# Mutational analysis of a nanobody designed against a YdhG-like protein

The target was a bacterial protein containing a YdhG-like domain. The site addressed by the binder, a nanobody of 118 residues, was a largely helical surface on which charged and hydrophobic side chains lay close together.

Target sequence: MNNKTGIQPIDEYIAAFPEEVQEKLISIYRLIAGDVPEATVKISYGMPTFVLNGNLVHFAAFKNHIGFYPAPSGIQAFQEELAGYKTSKGAIQFPLDKPVPYELISKITAFRVAENVKNN

Starting nanobody sequence: QWQLVESGGGLVQAGGSLRLSCTASGFTGSIFRIGWYRQTAGNEREWVAFIYSDGFTFYADSVKGRFTISRDNAKNTVYLQMNSLKPEDTAVYYCAARLSSRRGDHHWGQGTPVTVSS

Folding the sequences together gives this model.
Amino acid sequence: MNNKTGIQPIDEYIAAFPEEVQEKLISIYRLIAGDVPEATVKISYGMPTFVLNGNLVHFAAFKNHIGFYPAPSGIQAFQEELAGYKTSKGAIQFPLDKPVPYELISKITAFRVAENVKNN
Amino acid sequence: QWQLVESGGGLVQAGGSLRLSCTASGFTGSIFRIGWYRQTAGNEREWVAFIYSDGFTFYADSVKGRFTISRDNAKNTVYLQMNSLKPEDTAVYYCAARLSSRRGDHHWGQGTPVTVSS
Repeated sequence: MNNKTGIQPIDEYIAAFPEEVQEKLISIYRLIAGDVPEATVKISYGMPTFVLNGNLVHFAAFKNHIGFYPAPSGIQAFQEELAGYKTSKGAIQFPLDKPVPYELISKITAFRVAENVKNN
Repeated sequence: QWQLVESGGGLVQAGGSLRLSCTASGFTGSIFRIGWYRQTAGNEREWVAFIYSDGFTFYADSVKGRFTISRDNAKNTVYLQMNSLKPEDTAVYYCAARLSSRRGDHHWGQGTPVTVSS
């Protein structure tokens, strides 16, 4: 029911999309915020962005997919698990007509946390 | 209602071992991910190790090769075997779980203190 994060710039971003897309964006936000309570969140590059000792991950909605941006290292580390998705150097596409792979997002985010903590 | 109950903390000399347990008492649902955080005074909780519903495990670099997370589904229990302990491992260790049916929710135990003396 609650489709708001309580963080005004993030809620403004999410509100621009259809309700079913908003539900997915809120679910991704809540997943990552719960997984990484020490992270902060802001809008960067026009996208919701989690920050922990630097940019951690970004996510955004597009017409037909969710974009997830865990940096190139996050994609390289999970190549086998990502074989069924369209990817580029730093981006993964999750089609809107399929379930969001929340467990995979959680695993990739945990990898990125370890990198950001190690490099500082 | 259900709880995460930690046990196994205590005082140990450097180089020693401890095994922490976390039992999901009274829970009947599915756990998406369960693991351990630790916290020293004046600092934020830092993650230590996780185990996911499919058996995937993940460790912080500071504990890799020394700590092992495992699960006994019959007992609804997750273990953290901590070997080659260092004074830097001194912290309160918290069990934390994310449920499959409730995204965004973390459930925390009360914490079990671990002190590693030199």

All structures and binding outcomes described here were computed, and none was measured. Each mutant was compared with the parent sequence, meaning the best design at that point. Numbering is sequential along each chain and follows no antibody scheme. Residues marked "target" belong to the target, and all others to the nanobody's framework or its binding loops, CDR1 to CDR3.

## 1. Arg103Ser

Introducing Arg103Ser was predicted to lower binding to the target. Arg103, in CDR3, had only grazed target Arg30, yet the mutant could not be placed reliably. So marginal a contact did not explain the loss.

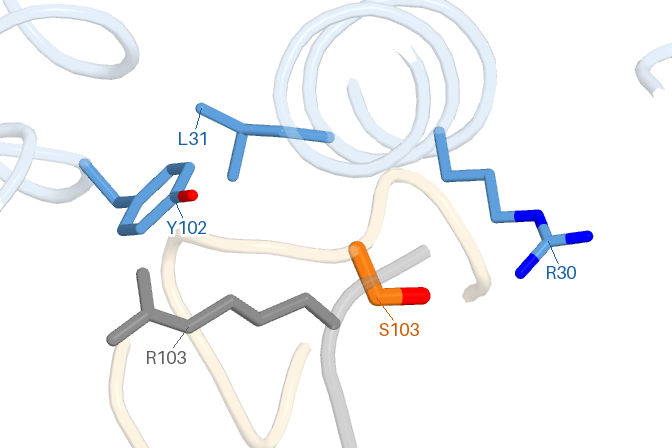
Arg103Ser overlaid on the parent pose near target Arg30, Leu31 and Tyr102, with the old side chain gray, the new one orange and target residues blue. These views use one predicted model apiece and draw its polar contacts as dashes; some don't hold up in repeat predictions, and the text doesn't count them.

## 2. Arg33Ser + Phe56Trp

Set against the parent sequence, the Arg33Ser + Phe56Trp mutant was predicted to bind more weakly. Arg33 in CDR1 had held target Asp35 through a salt bridge and a backbone hydrogen bond, while Phe56 in CDR2 had rested against target Phe78 and Lys107. No dependable pose emerged, and either the lost charge or the larger ring could have been responsible.

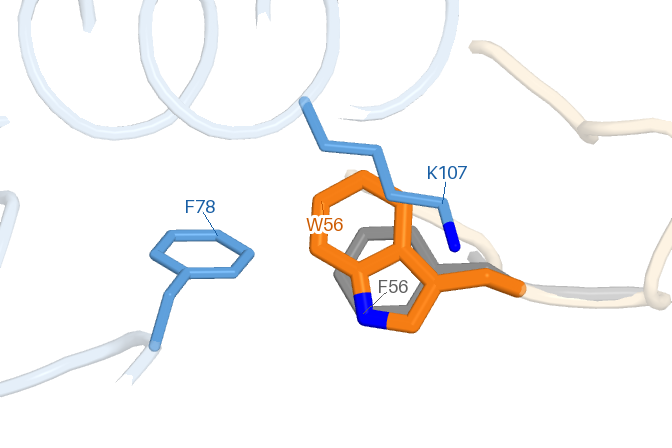
Phe56Trp beside target Phe78 and Lys107.

## 3. Arg33Lys + Tyr52Phe

With Arg33Lys + Tyr52Phe, predicted binding suffered greatly. Tyr52 in CDR2 had lain against target Glu103, Ser106 and Lys107, hydrogen bonding to the serine, whereas the mutant's placement was uncertain. Both mutations were conservative, but phenylalanine lacks the hydroxyl, and lysine cannot reproduce the hydrogen-bonding geometry that arginine offered target Asp35. Either difference may have mattered.

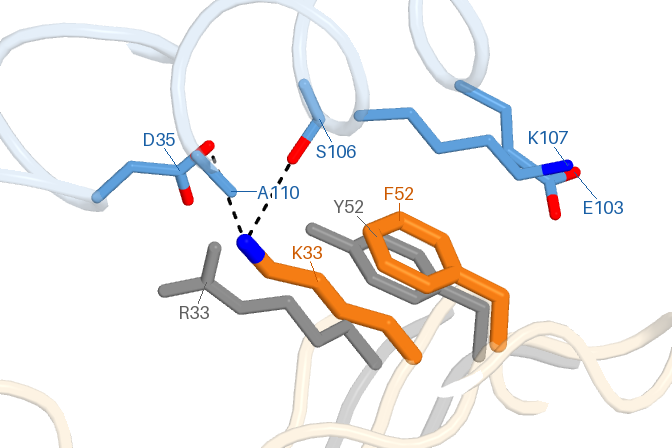
Arg33Lys and Tyr52Phe with target Asp35, Glu103, Ser106, Lys107 and Ala110.

## 4. Phe32Ser + Tyr52Asn

Relative to the parent sequence, Phe32Ser + Tyr52Asn did not appreciably alter the predicted association. Phe32 in CDR1 had contacted target Leu31, Tyr102, Glu103 and Ser106. The mutant docked differently, with Ser32 skimming target Gly34 and Asp35, and Asn52 bonding to the backbone of target Arg30. The tie therefore said little about the original interface, and the parent sequence was retained.

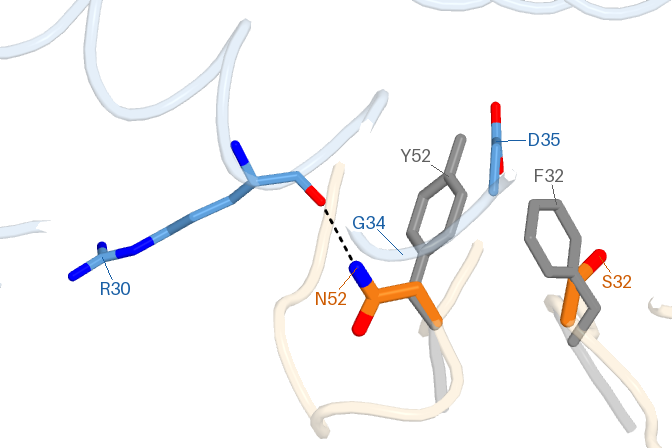
Phe32Ser and Tyr52Asn near target Arg30, Gly34 and Asp35, with the parent overlaid on the new pose.

## 5. Phe58Ile

The binder bearing Phe58Ile was predicted to hold the target better than the parent sequence did. At this CDR2 position, isoleucine kept the contacts with target Ala110 and Phe111 and also reached target Ala114. A branched aliphatic side chain probably fitted this hydrophobic helix face better than a flat ring. Although Asp54 came near the similarly charged target Glu81, Phe58Ile was carried forward.

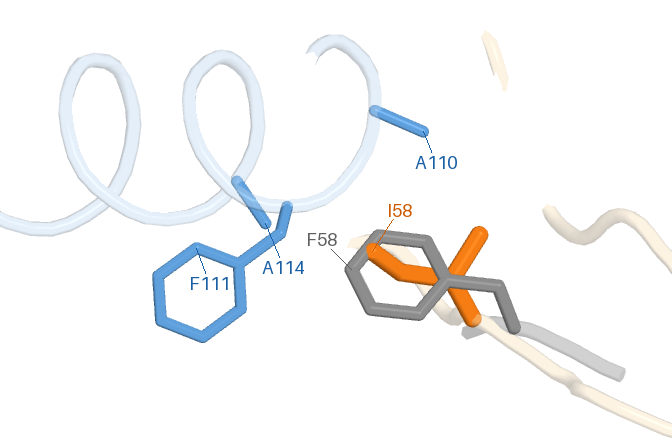
Phe58Ile against target Ala110, Phe111 and Ala114.

## 6. Arg103Ser + Gly104Glu

For Arg103Ser + Gly104Glu, the prediction was better binding. Within CDR3, position 103 remained peripheral, but Glu104 settled against target Arg30, which glycine had scarcely reached. Elsewhere, framework Asp61 gained a salt bridge to target Lys118, His106 met target Pro37, Asp54 drew away from target Glu81, and Arg98 lost its packing against target Leu31.

A less positive loop plausibly suited target Arg30. The earlier result for Arg103Ser alone pointed toward the glutamate, although Gly104Glu was never tested separately and the background had changed. Both mutations entered the parent sequence.

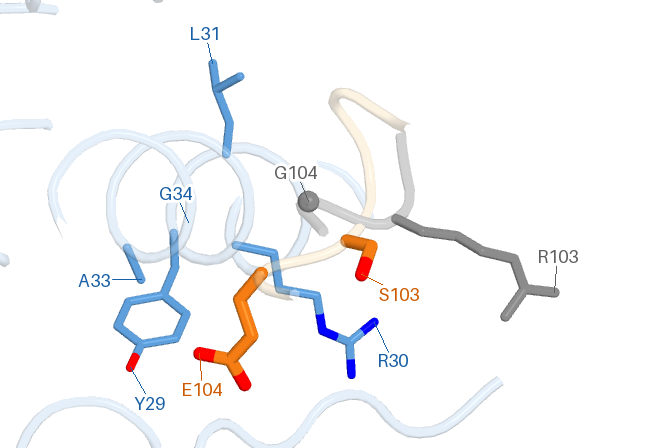
Arg103Ser and Gly104Glu with target Tyr29, Arg30, Leu31, Ala33 and Gly34.

## 7. Arg102Trp

Introducing Arg102Trp lowered the computed binding. Arg102 in CDR3 had leaned on target Tyr102, whereas tryptophan merely brushed target Arg30. His106 also lost target Pro37, and Asp54 again approached target Glu81. The flexible, cationic arginine may have been better able to lie along the aromatic ring.

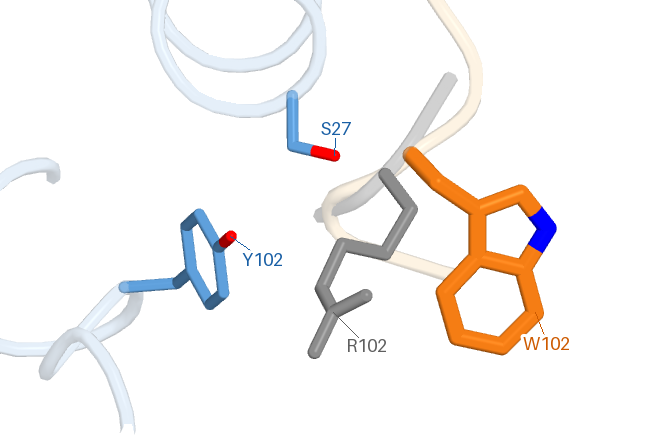
Arg102Trp near target Ser27 and Tyr102.

## 8. Tyr52Ser

Compared with the parent sequence, the Tyr52Ser mutant was predicted to bind far more weakly. Tyr52 had hydrogen bonded to both the side chain and backbone of target Ser106 while packing against that residue and target Lys107. The mutant had no well-defined pose. Serine retained a hydroxyl but presumably lacked the reach and surface supplied by the ring.

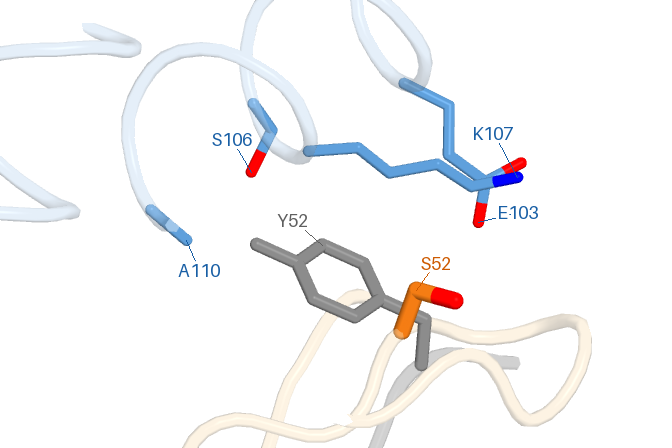
Tyr52Ser with target Glu103, Ser106, Lys107 and Ala110.

## 9. Arg33Tyr + Glu104Gln

In the case of Arg33Tyr + Glu104Gln, modelled binding suffered severely. The pose shifted: position 33 exchanged its salt bridge with target Asp35 for contact with target Ala110, and position 104 moved from target Arg30 to target Glu38. Phe32, Trp47 and Tyr52 each lost an interaction. Removing the charge pair may have released the binder, but the two mutations were not separated.

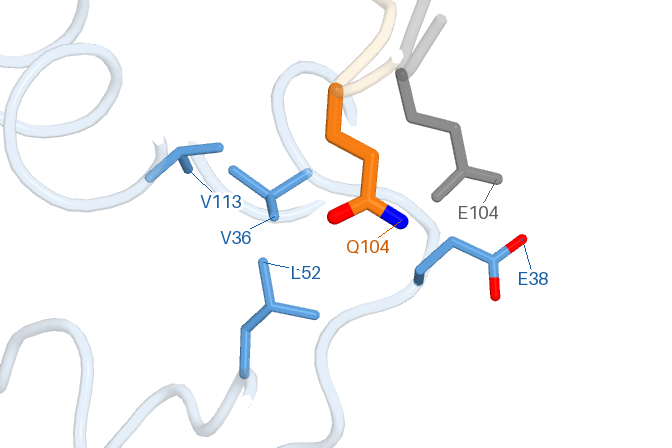
Glu104Gln near target Val36, Glu38, Leu52 and Val113, with the parent overlaid on the new pose.

## 10. Ser53Gly

Relative to the parent sequence, Ser53Gly left the predicted association about the same. Ser53 in CDR2 had formed a hydrogen bond to target Glu103, which glycine hardly contacted. That bond apparently contributed little, perhaps because water could replace it. The mutation was not adopted.

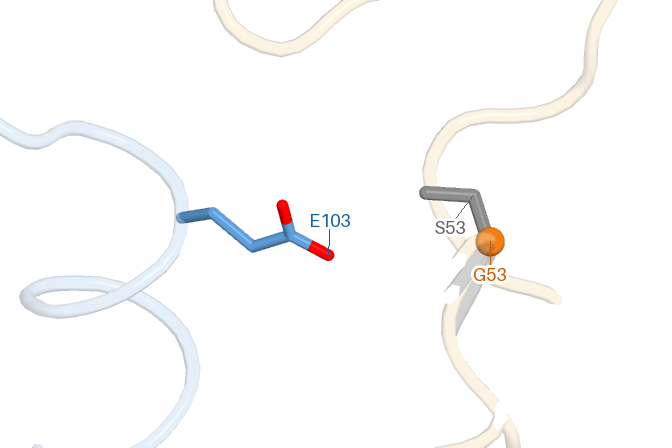
Ser53Gly beside target Glu103.

## 11. Phe32Gly + Arg98Thr

The binder bearing Phe32Gly + Arg98Thr was expected to bind about as well as the parent sequence. Phe32 had covered target Leu31, Glu103 and Ser106, while Arg98 in CDR3 had bonded to the backbone of target Leu31 and Gly34 and paired with target Asp35. Their replacements made only glancing contacts.

Tyr37 gained packing against target Pro37 and Tyr52 against target Glu103, but Asp61 lost its salt bridge and His106 its contact with target Pro37. The contacts did not readily explain this tolerance, and the parent sequence was kept.

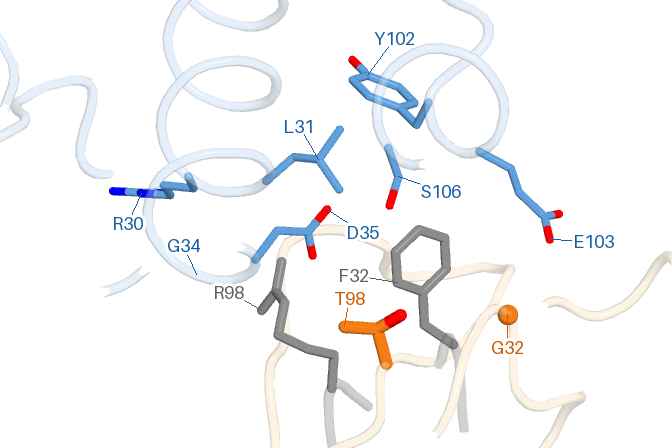
Phe32Gly and Arg98Thr with target Arg30, Leu31, Gly34, Asp35, Tyr102, Glu103 and Ser106.

## 12. Tyr52Phe + Asp54Ser

For Tyr52Phe + Asp54Ser, the computed verdict was much worse binding. In the parent's CDR2, Tyr52 had bonded to target Ser106 and Asp54 had formed a salt bridge with target Lys107. The mutant adopted another pose, with Phe52 against target Leu31 and Gly34 and Ser54 lacking a consistent partner. One or both of the lost polar groups probably helped to position the loop.

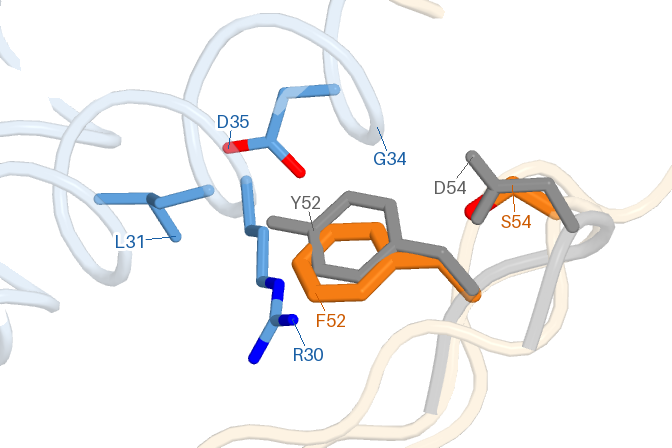
Tyr52Phe and Asp54Ser with target Arg30, Leu31, Gly34 and Asp35, the parent being overlaid on the new pose.

## 13. Arg98Tyr

Introducing Arg98Tyr was predicted to lower binding sharply. Tyrosine contacted target Leu31 but made neither arginine's backbone hydrogen bonds nor its salt bridge. Arg33 also lost its bond to the backbone of target Asp35, and Asp61 and Arg102 lost interactions, despite new packing by Tyr37 and Phe50. Because threonine had been tolerated here alongside Phe32Gly, disturbance by the bulky ring seemed a likelier cause than loss of charge alone.

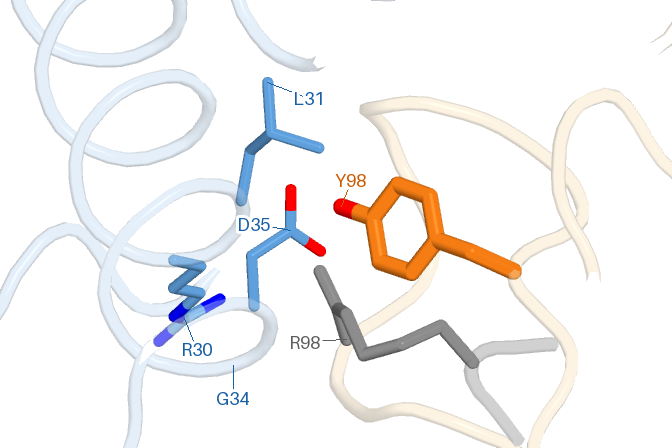
Arg98Tyr near target Arg30, Leu31, Gly34 and Asp35.

## 14. Phe56Asp + Arg102Tyr

Against the parent sequence, the Phe56Asp + Arg102Tyr mutant was modelled as a far weaker binder. Phe56 had engaged target Phe78 and Lys107, and Arg102 target Tyr102, but the mutant could not be docked with confidence. Aspartate would be a poor partner for an aromatic surface, although the loss of Arg102 may also have contributed.

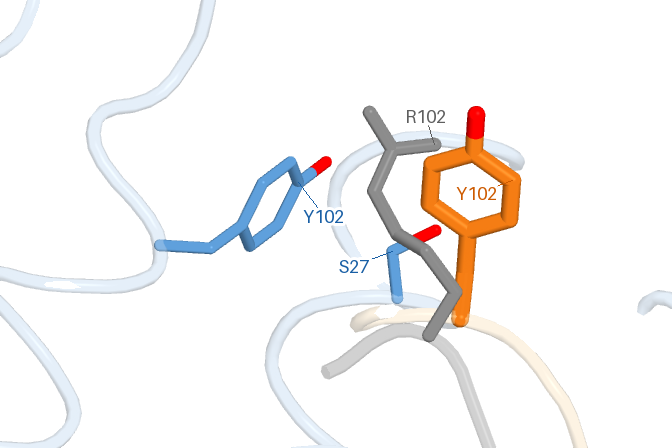
Arg102Tyr near target Ser27 and Tyr102.

## 15. Ser53Arg + His106Ile

With Ser53Arg + His106Ile, predicted binding improved. Arg53 gave up serine's hydrogen bond and only grazed target Glu103. In CDR3, Ile106 preserved histidine's contact with target Pro37 and added target Gly34. Better nonpolar packing or a positive charge near the target glutamate could have accounted for the gain, and both mutations were carried forward.

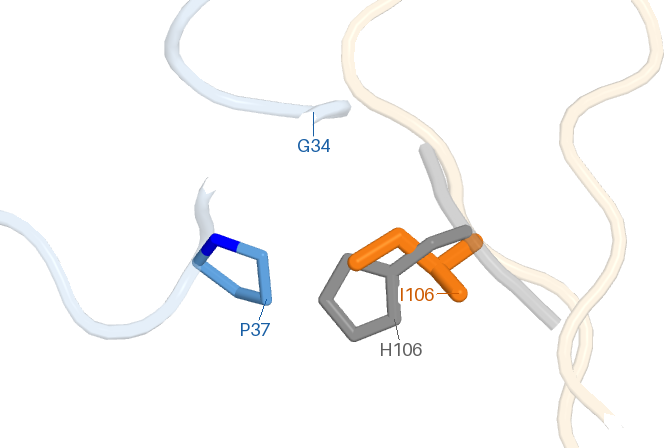
His106Ile against target Gly34 and Pro37.

## 16. Arg53Thr + Phe56His

Relative to the parent sequence, Arg53Thr + Phe56His greatly weakened the predicted association. No reliable pose was obtained. Arg53 had made little contact with target Glu103, and its position had accepted varied residues. Suspicion therefore fell on placing the more polar histidine against target Phe78 and Lys107, though this mutation was not isolated.

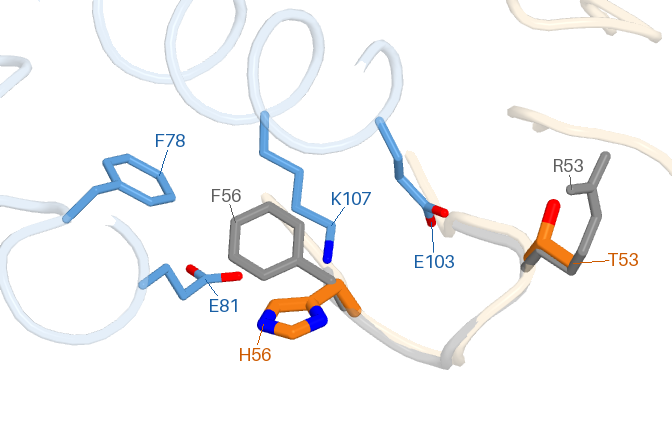
Arg53Thr and Phe56His overlaid on the parent pose, with target Phe78, Glu81, Glu103 and Lys107.

## 17. Asp54Gly + Ile58Leu

The binder bearing Asp54Gly + Ile58Leu was predicted to adhere far less well than the parent sequence. Its placement was unresolved. Glycine removed the carboxylate that had paired with target Lys107, while leucine changed the branching of the side chain that had met target Ala110 and Phe111. Either could have unsettled CDR2.

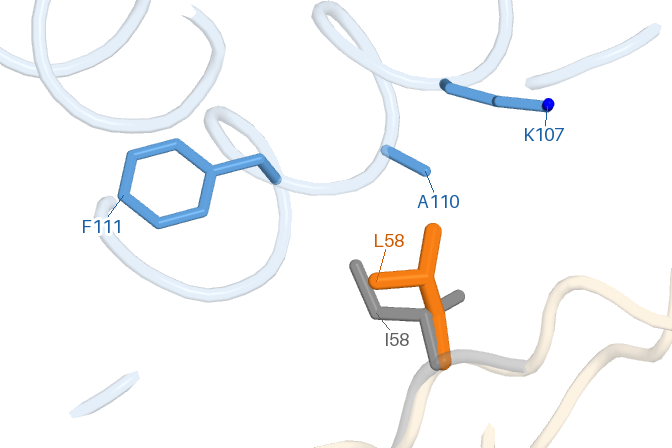
Ile58Leu overlaid on the parent pose, with target Lys107, Ala110 and Phe111.

## 18. Asp54Ile

For Asp54Ile, the prediction was much worse binding. Asp54 had paired with target Lys107 while lying close to the negatively charged target Glu103, and with isoleucine no convincing pose remained. This single mutation suggested that the salt bridge outweighed the neighbouring repulsion, consistent with both double mutants that had removed the aspartate.

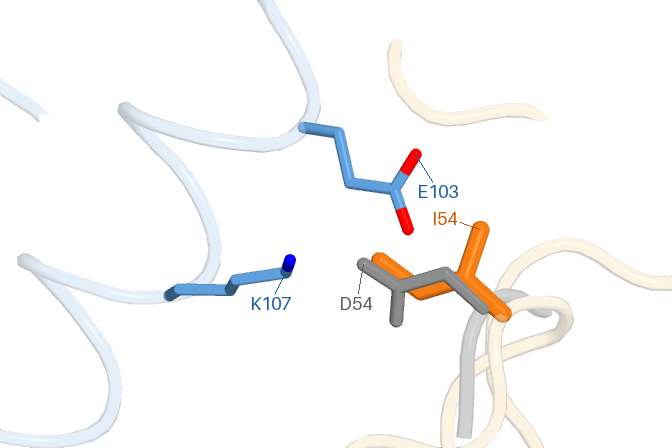
Asp54Ile overlaid on the parent pose, with target Glu103 and Lys107.

## The final design and the preferences of the site

The best design was mutant 15, which carried Ser53Arg + Phe58Ile + Arg103Ser + Gly104Glu + His106Ile. It was predicted to bind far better than the starting nanobody, and its interface was modelled with confidence.

Final nanobody sequence: QWQLVESGGGLVQAGGSLRLSCTASGFTGSIFRIGWYRQTAGNEREWVAFIYRDGFTIYADSVKGRFTISRDNAKNTVYLQMNSLKPEDTAVYYCAARLSSRSEDIHWGQGTPVTVSS

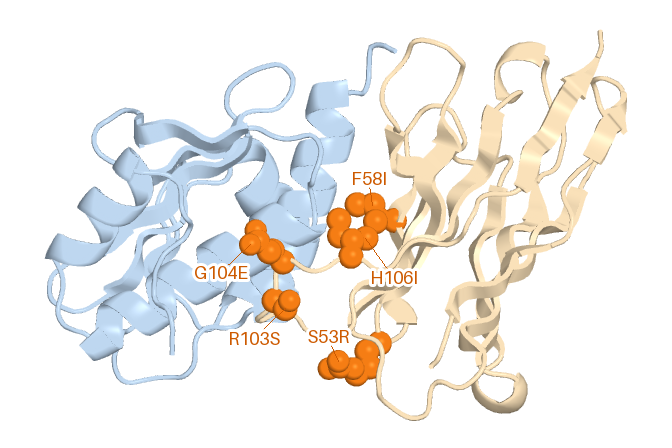
The final complex, with the target pale blue, the binder pale orange and side chains that differ from the start shown as orange spheres.

The predictions favored an interface built around CDR2: tyrosine at position 52 to bond with target Ser106, aspartate at 54 to pair with target Lys107, and isoleucine at 58 against target Ala110 and Phe111. Single mutations supported each choice. Phe56 against target Phe78 and Arg33 opposite target Asp35 also appeared important, although that evidence came only from double mutants. Framework Trp47 covered target Val113 and Ala114 but was never varied.

In CDR3, the predictions favored arginine at 102 against target Tyr102 and, as members of paired mutations, glutamate at 104 beside target Arg30 and isoleucine at 106 over target Gly34 and Pro37. Position 53 was permissive, and position 32 accepted small residues in double mutants. The changes to avoid, on this computed evidence, were large aromatic side chains at 98 or 102, loss of the charge at 33 or 54, polar replacements at 56, and loss of the ring or hydroxyl at 52 if the same pose was to be kept.